# Problems at a nanobody–thioesterase interface

The target is YigI, a medium/long-chain acyl-CoA thioesterase from the Terrabacteria group.

Target sequence, numbered sequentially from 1: MSIERERLLQLLHRPRFHQFLGLQLEEAKEGYVKLRLPYRDDFLGDEGGTYIHGGVIASLIDVAGDFALITVYGRGLPTVDLRIDYLRPAQKGDLFAEAAVVKGGRTLGVADITVTNGAGKKIAVGRGLYSTAGT

Starting nanobody, the binder and first template, also numbered sequentially: EVQLVESGGGLVQPGGSLRLSCAASGFDDDVYRMSWVRQAPGKGLEWVSYIGVDSTFINYADSVKGRFTISRDNSKNTLYLQMNSLRAEDTASYYCARRDYGSGGPYVWGQGTLVTVSS

Modelled complex:
């Protein structure tokens, strides 16, 4: 009946990088997704690390923004630009990204992303610009 | 201000066909996932079909699967519903609908077009 969670799960889990991250789909609806990044020690930012690496958080943001647009466009979209404000250090634990479409244009799509920890504390916010050319 | 305008409804015999159109009036440089929804006399709303922006993620309600075909032409900002093998239970007002990007507010939809399937 709908585009189904199953197709979104296939798209989310097929790339090897997404498999490396261990991304999970928590929620999806038109123009919106929530992803979970399960914690692993591999994500720490240094050898004696206390905090999750900012690059891992950026990767979570990038995928979440793309998938919010996928719920509307039905295909993966290349990233054009990604802007991130890191608001708090991310201590060990799962992270959640909520992404919502801001603009669905013929050549450019835009999504806003918020990353929270398991306690609901805001870790980072971002905005992703994705190419929708060929639409 | 953008308004959605449905057309193509009318009276048709069972087994017949109709093609509905939905056009956006006014300027809007966004493209949206689009839906068809219908309301039979005295009944609630029934989702009929939706189509993604690139004509992907096409889905139908079980009641119309195999008989109705949704399509779109983004160059004309137009949505279509081809209805074949029409039945009396397809009698309804048909609306096209979209949801503007952002907070997940209510659907934007038009005035509807009446389809009557009767002998």
């Amino acid at each position: 009946m709908s585009i189904e969670r199953e197709r979104l799960l296939q798209l989310l889990h097929r790339p090897r990088f997404h498999q490396f991250l261990g991304l999970q789909l928590e929620e999806a609806k038109e123009g919106y997704v929530k992803l979970r990044l399960p914690y692993r020690d591999d994500f720490l930012g240094d050898e004696g690390g206390t905090y999750i690496h900012g690059g891992v958080i950026a990767s979570l943001i990038d995928v979440a923004g793309d998938f919010a647009l996928i719920t509307v466009y039905g295909r993966g979209l290349p990233t054009v630009d990604l802007r991130i404000d890191y608001l708090r250090p991310a201590q060990k634990g799962d992270l959640f990204a909520e992404a919502a479409v801001v603009k669905g244009g013929r050549t450019l799509g835009v999504a806003d992303i918020t990353v929270t920890n398991g306690a609901g504390k805001k870790i980072a916010v971002g905005r992703g610009l994705y190419s929708t050319a060929g639409t | 201000e953008v308004q959605l305008v449905e057309s193509g409804g009318g009276l048709v015999q069972p087994g017949g066909s109709l093609r509905l159109s939905c056009a956006a009036s006014g300027f809007d440089d966004d493209v949206y996932r689009m839906s068809w929804v219908r309301q039979a006399p005295g009944k609630g709303l029934e989702w009929v079909s939706y189509i993604g922006v690139d004509s992907t993620f096409i889905n139908y309600a079980d009641s119309v699967k195999g008989r109705f075909t949704i399509s779109r032409d983004n160059s004309k900002n137009t949505l279509y519903l081809q209805m074949n093998s029409l039945r009396a239970e397809d009698t309804a007002s048909y609306y096209c609908a979209r949801r503007d990007y952002g907070s997940g507010g209510p659907y934007v939809w038009g005035q509807g077009t009446l389809v009557t399937v009767s002998s």

Every structure and outcome below is a structure prediction model's computed estimate, and none has been tested in the laboratory.

## CDR2 and the target's first helix

Problem: Step 1 makes the edit N59K, late in the binder's CDR2. N59 only grazes I3 and E4 on the target's first helix. What does a longer, positively charged side chain do here?

Solution: N59K scores far below the template, which stays unchanged. The model gives no dependable placement for K59. The contacts do not explain the result, since a positive charge near the target's E4 might have been expected to help.

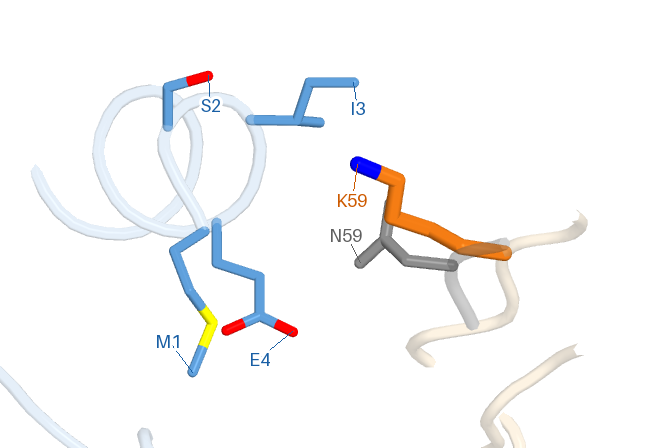
Close-up of N59K, with the old side chain in gray, the new one in orange, and target residues M1, S2, I3 and E4 in blue. Here and below, any dashes link polar atoms that lie close in one sampled model; the text follows the consensus of the predictions, so the two can differ.

Problem: Step 2 makes the edit F57T, also in CDR2. F57 lies against the target's I3, R7, I70, T71 and G74. Can a small, partly polar residue replace the ring?

Solution: The calculation strongly disfavors F57T, and the template stands. T57 has no reliably predicted position. Threonine is much smaller than phenylalanine and lacks its ring, so it probably cannot cover the same nonpolar surface.

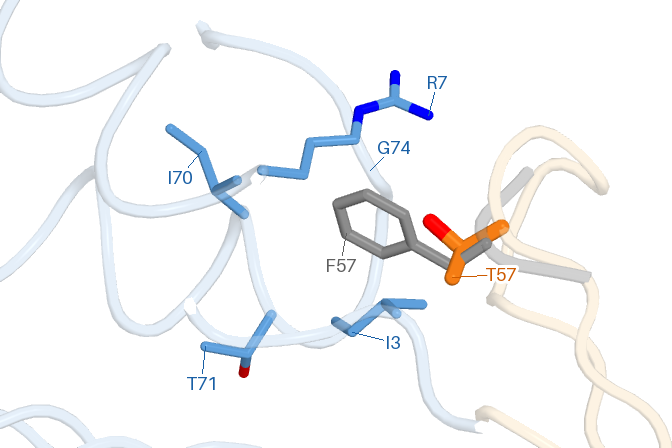
Close-up of F57T laid onto the earlier design's pose, with target residues I3, R7, I70, T71 and G74.

## Edits spread across the three CDRs

Problem: Step 3 combines V31T in CDR1, Y50T in CDR2 and Y101W in CDR3. V31 touches the target's Y73 and R106 and shares a backbone-to-backbone hydrogen bond with G104. Y50 lightly meets M1, S2, I3 and E4, while Y101 rests on V72, V101, K103 and G104. How does the trio fare?

Solution: The set is predicted to be strongly deleterious, so the template is kept. None of the three new residues is placed with confidence. Two edits swap a more hydrophobic side chain for threonine, which may cost nonpolar contact, but no single edit can be blamed.

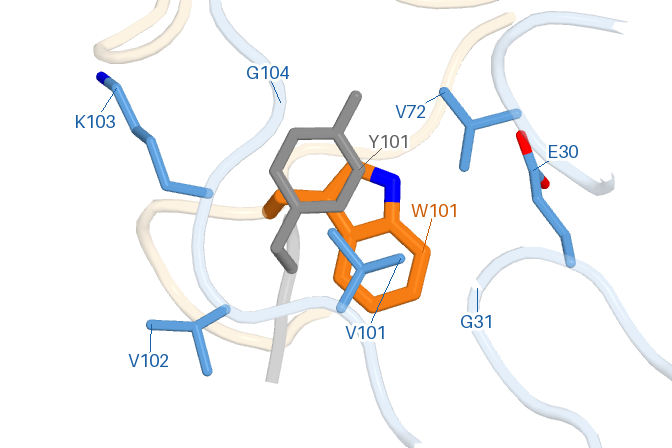
Close-up of Y101W, with target residues E30, G31, V72, V101, V102, K103 and G104.

Problem: Step 4 combines D30L and R33S in CDR1 with Y107M in CDR3. D30 forms a salt bridge with the target's K103 and touches G104. R33 pairs with the target's E30, and Y107 hydrogen-bonds to that same E30. What happens when all three change?

Solution: The trio scores below the template, which does not change. The new side chains have no trustworthy placement. Leucine and serine carry no charge, so neither salt bridge can form, and this probably contributes. The share of each edit remains unknown.

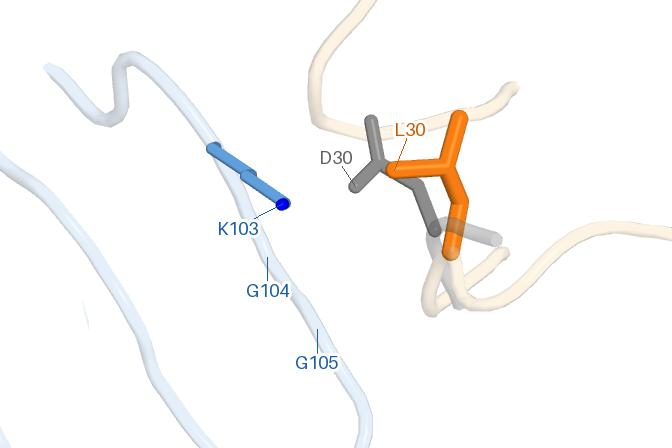
Close-up of D30L, with target residues K103, G104 and G105.

## The tip of CDR2

Problem: Step 5 makes the edit D54Y. D54 forms a salt bridge with the target's R75 and a hydrogen bond to T135. Does an aromatic residue suit this spot?

Solution: D54Y scores far below the template, which remains in place. The pose of Y54 is too uncertain to read. Tyrosine is much bulkier than aspartate, so poor fit is a plausible reason.

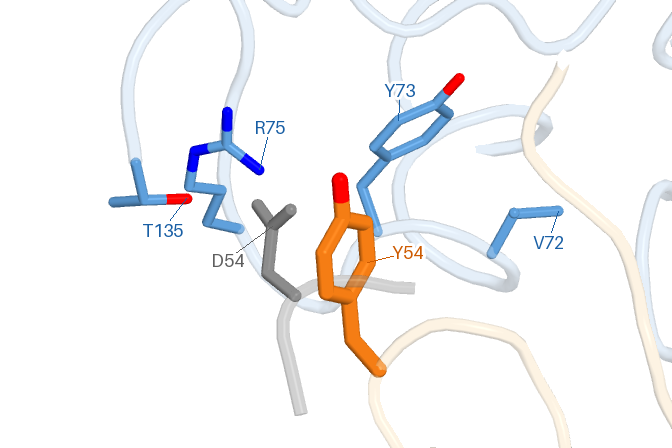
Close-up of D54Y, with target residues V72, Y73, R75 and T135.

Problem: Step 6 makes the edit G52M. G52 has no side chain and only brushes the target's V72. What does a long, nonpolar side chain do here?

Solution: The calculation favors G52M by a large margin, and it becomes the new template. M52 reaches E4, T71, V72, Y73 and G74, probably because it adds nonpolar surface where glycine had none. Nearby, R33 gains a hydrogen bond to the backbone of T71 but loses its salt bridge with E30, and D54 gains a backbone-to-backbone hydrogen bond with Y73. T56 gives up its hydrogen bond to the backbone of Y73, and F57 its contact with I70.

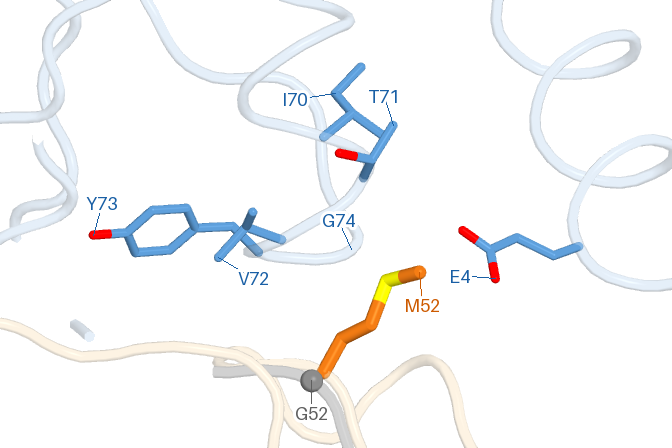
Close-up of G52M, with target residues E4, I70, T71, V72, Y73 and G74.

## CDR1 and its neighbors

Problem: Step 7 makes the edit R33N in CDR1. In the current template, R33 forms a salt bridge with the target's E4, lies against E30 and hydrogen-bonds to the backbone of T71. Can a shorter, uncharged polar residue stand in?

Solution: R33N is predicted to be strongly deleterious, and the template carries on. N33 cannot be placed with confidence. Asparagine has no charge to pair with E4, which likely explains much of the loss.

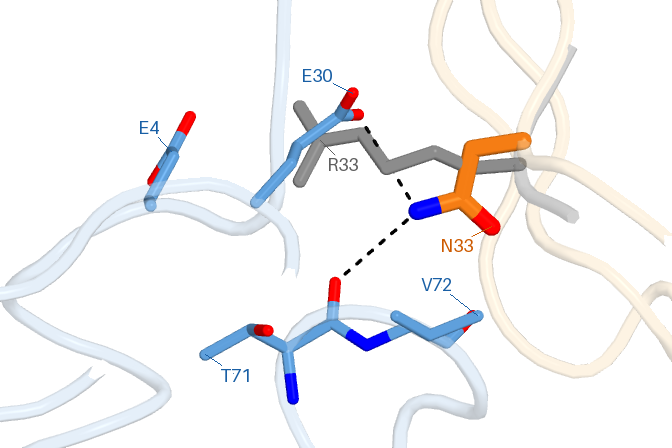
Close-up of R33N, with target residues E4, E30, T71 and V72.

Problem: Step 8 combines D29N in CDR1, T56V in CDR2 and Y107F in CDR3. D29 has a salt bridge with the target's K103 and a backbone-to-backbone hydrogen bond with R106. T56 hydrogen-bonds to the backbone of G74, and Y107 to E30. How much do these polar groups matter together?

Solution: Together the edits score far below the template, which is retained. The model settles on no clear position for the new residues. Each edit removes a charge or a hydrogen-bonding group, a likely source of the loss, though the cost cannot be divided among them.

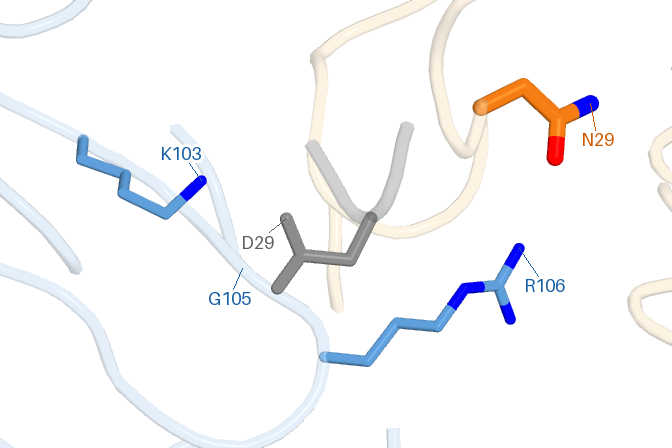
Close-up of D29N laid onto the earlier design's pose, with target residues K103, G105 and R106.

## CDR2 and the CDR3 loop

Problem: Step 9 makes the edit D54T. D54 now has a backbone-to-backbone hydrogen bond with the target's Y73, plus contact and a salt bridge with R75. Is the charge needed?

Solution: D54T is predicted to be neutral, and the template stays as it was. T54 keeps the backbone bond, touches Y73 and R75, and adds a side-chain hydrogen bond to the backbone of Y73. That gain may offset the lost salt bridge.

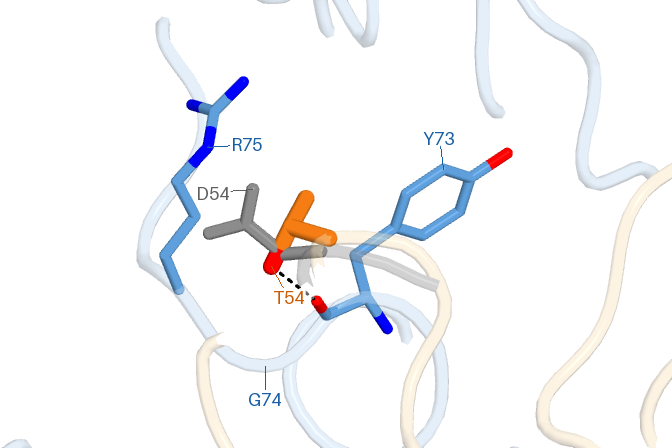
Close-up of D54T, with target residues Y73, G74 and R75.

Problem: Step 10 makes the edit S103G in CDR3. S103 has no steady contact with the target. Does removing its side chain matter?

Solution: The score hardly moves, and the template is not replaced. G103 has no steady target contact either, which fits the neutral prediction.

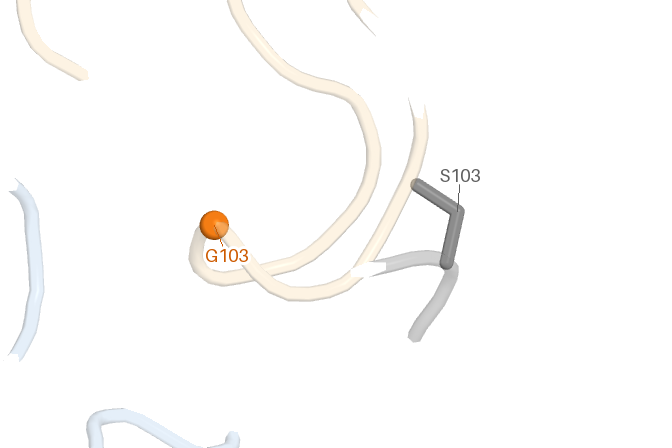
Close-up of S103G, the old binder laid onto the new pose, with no target residue close enough to be drawn.

Problem: Step 11 makes the edit F57Y. F57 now touches the target's I3, E4 and R7. Tyrosine keeps the ring and adds a hydroxyl. Is that tolerated?

Solution: F57Y is disfavored by the calculation, and the template holds. Y57 keeps only its contact with R7. The added polar group probably suits the nonpolar I3 less well.

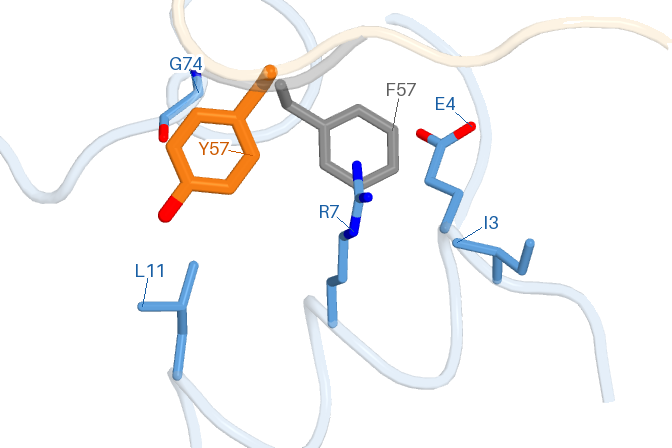
Close-up of F57Y, with target residues I3, E4, R7, L11 and G74.

Problem: Step 12 combines D54T with D100S and G102S in CDR3. D54 has the contacts described in step 9, while D100 and G102 have no steady target contact. What does the combination do?

Solution: The trio scores above the template and replaces it. T54 keeps its step 9 contacts and also touches T135. S102 contacts G104 and hydrogen-bonds to its backbone, while S100 still has no steady contact. Elsewhere, N74 gains a hydrogen bond to the backbone of T135, and S103 now meets V102. D54T alone was neutral, so the gain probably needs at least one CDR3 edit, but which one is unresolved.

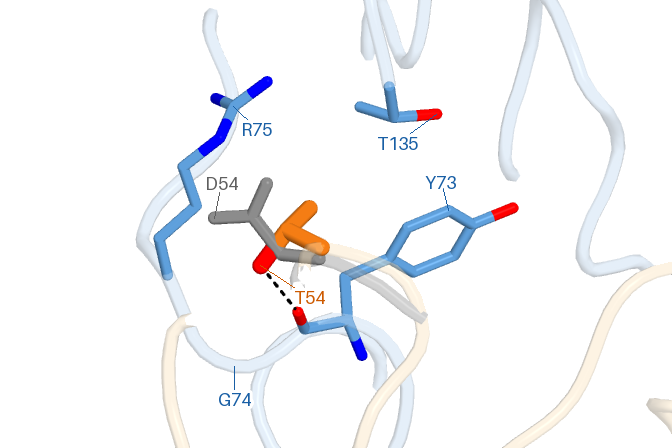
Close-up of D54T, with target residues Y73, G74, R75 and T135.

## CDR1 and CDR3 around the target's strand

Problem: Step 13 combines D29S and V31L in CDR1 with S103R in CDR3. D29 pairs with the target's K103, touches R106 and shares a backbone-to-backbone hydrogen bond with it. V31 touches Y73 and R106 and has a similar backbone bond with G104. S103 meets V102. Is the set an improvement?

Solution: The calculation puts the set far below the template, which is unchanged. No new residue has a dependable position. Serine cannot supply the negative charge that pairs with K103, a probable part of the cost, but this step does not separate the edits.

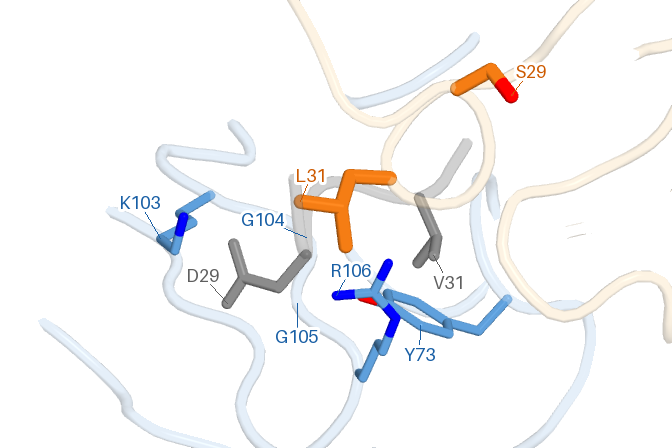
Close-up of V31L and D29S, with target residues Y73, K103, G104, G105 and R106.

Problem: Step 14 makes the edit S103G again, now beside S102. S103 currently touches the target's V102. Does the changed setting alter the answer?

Solution: S103G is predicted to be beneficial here and gives the new template. G103 only skims V101 and V102, while Y107 gains contact with E30. The edit was neutral before step 12, so its value seems to depend on its surroundings. The contacts explain the gain only in part.

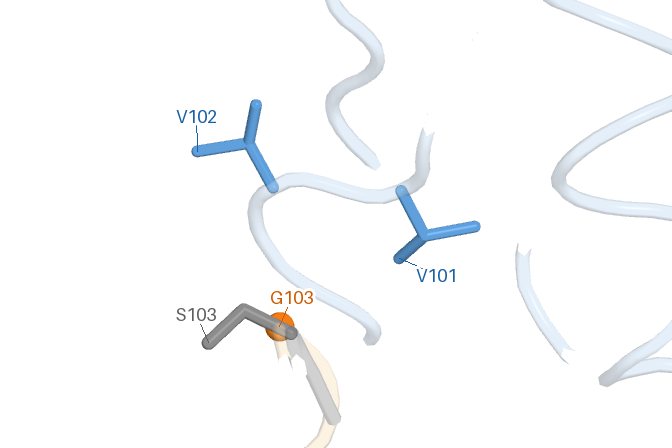
Close-up of S103G, with target residues V101 and V102.

Problem: Step 15 makes the edit D29S alone. D29 has the same contacts as in step 13. What does this position contribute by itself?

Solution: D29S scores far below the template, which survives. S29 has no confident placement. Loss of the negative charge facing K103 is the likely reason.

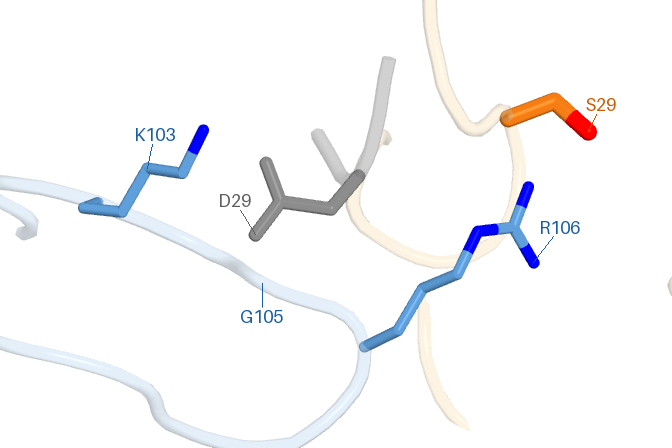
Close-up of D29S laid onto the earlier design's pose, with target residues K103, G105 and R106.

Problem: Step 16 makes the edit Y107Q in CDR3. Y107 touches the target's E30 and hydrogen-bonds to it. Can glutamine, polar but without a ring, do the same?

Solution: Y107Q is predicted to be strongly deleterious, and the template is kept. Q107 makes no steady target contact. Y32 also loses its contact and hydrogen bond with E30, and D29 its backbone bond with R106. New contacts from D30 to G104 and from Y101 to V101 and G104 do not make up for this. Loss of the aromatic ring is a likely cause.

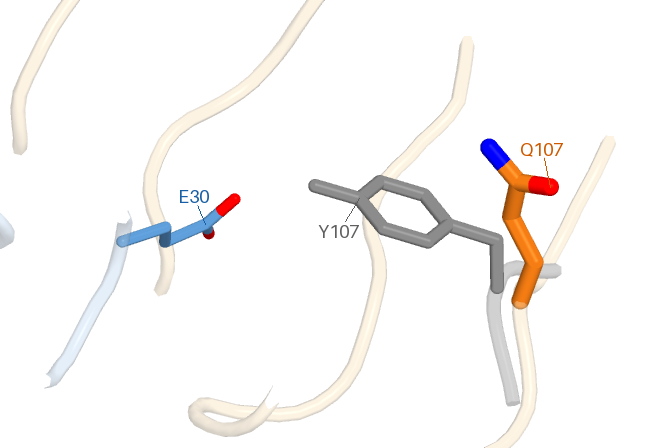
Close-up of Y107Q, with target residue E30.

## What this target wants from a binder

The best design is the template from step 14. It carries G52M, D54T, D100S, G102S and S103G, and scores far above the start.

Final nanobody: EVQLVESGGGLVQPGGSLRLSCAASGFDDDVYRMSWVRQAPGKGLEWVSYIMVTSTFINYADSVKGRFTISRDNSKNTLYLQMNSLRAEDTASYYCARRSYSGGGPYVWGQGTLVTVSS

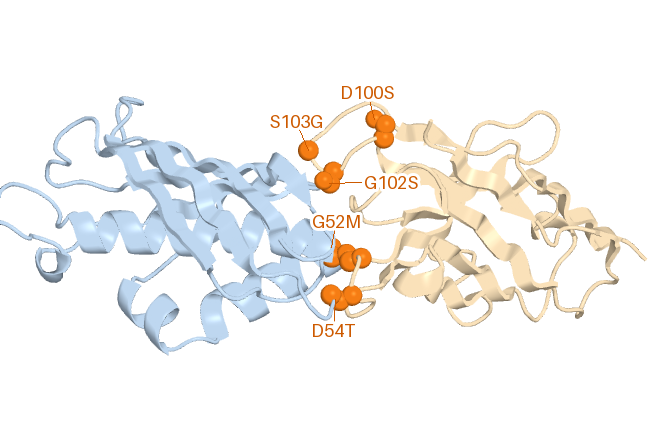
The whole final complex, with the target in pale blue, the binder in pale orange, and side chains that differ from the start as orange spheres.

The predictions favor charged residues in CDR1. Position 29 wants a negative charge facing the target's K103, since D29S alone is costly. D30 pairs with K103 too, though it was changed only within a set. Position 33 wants arginine, which pairs with E4 and also meets E30 and T71; asparagine alone fares far worse.

In CDR2, position 52 favors a long nonpolar side chain lying along T71 to G74. Position 57 favors phenylalanine near I3, E4 and R7, and both a small residue and a tyrosine score lower. Position 54 accepts aspartate or threonine about equally when changed alone, but not bulky tyrosine. Lysine at position 59 is best avoided, for reasons the contacts leave open.

In CDR3, position 107 favors tyrosine against E30. Serine at 102 can reach G104, but its benefit is not separated from that of D100S. Glycine at 103 helps only in that later setting. V31, Y50, T56 and Y101 were changed only in sets that scored far lower, so keeping them is the cautious choice, not a proven need.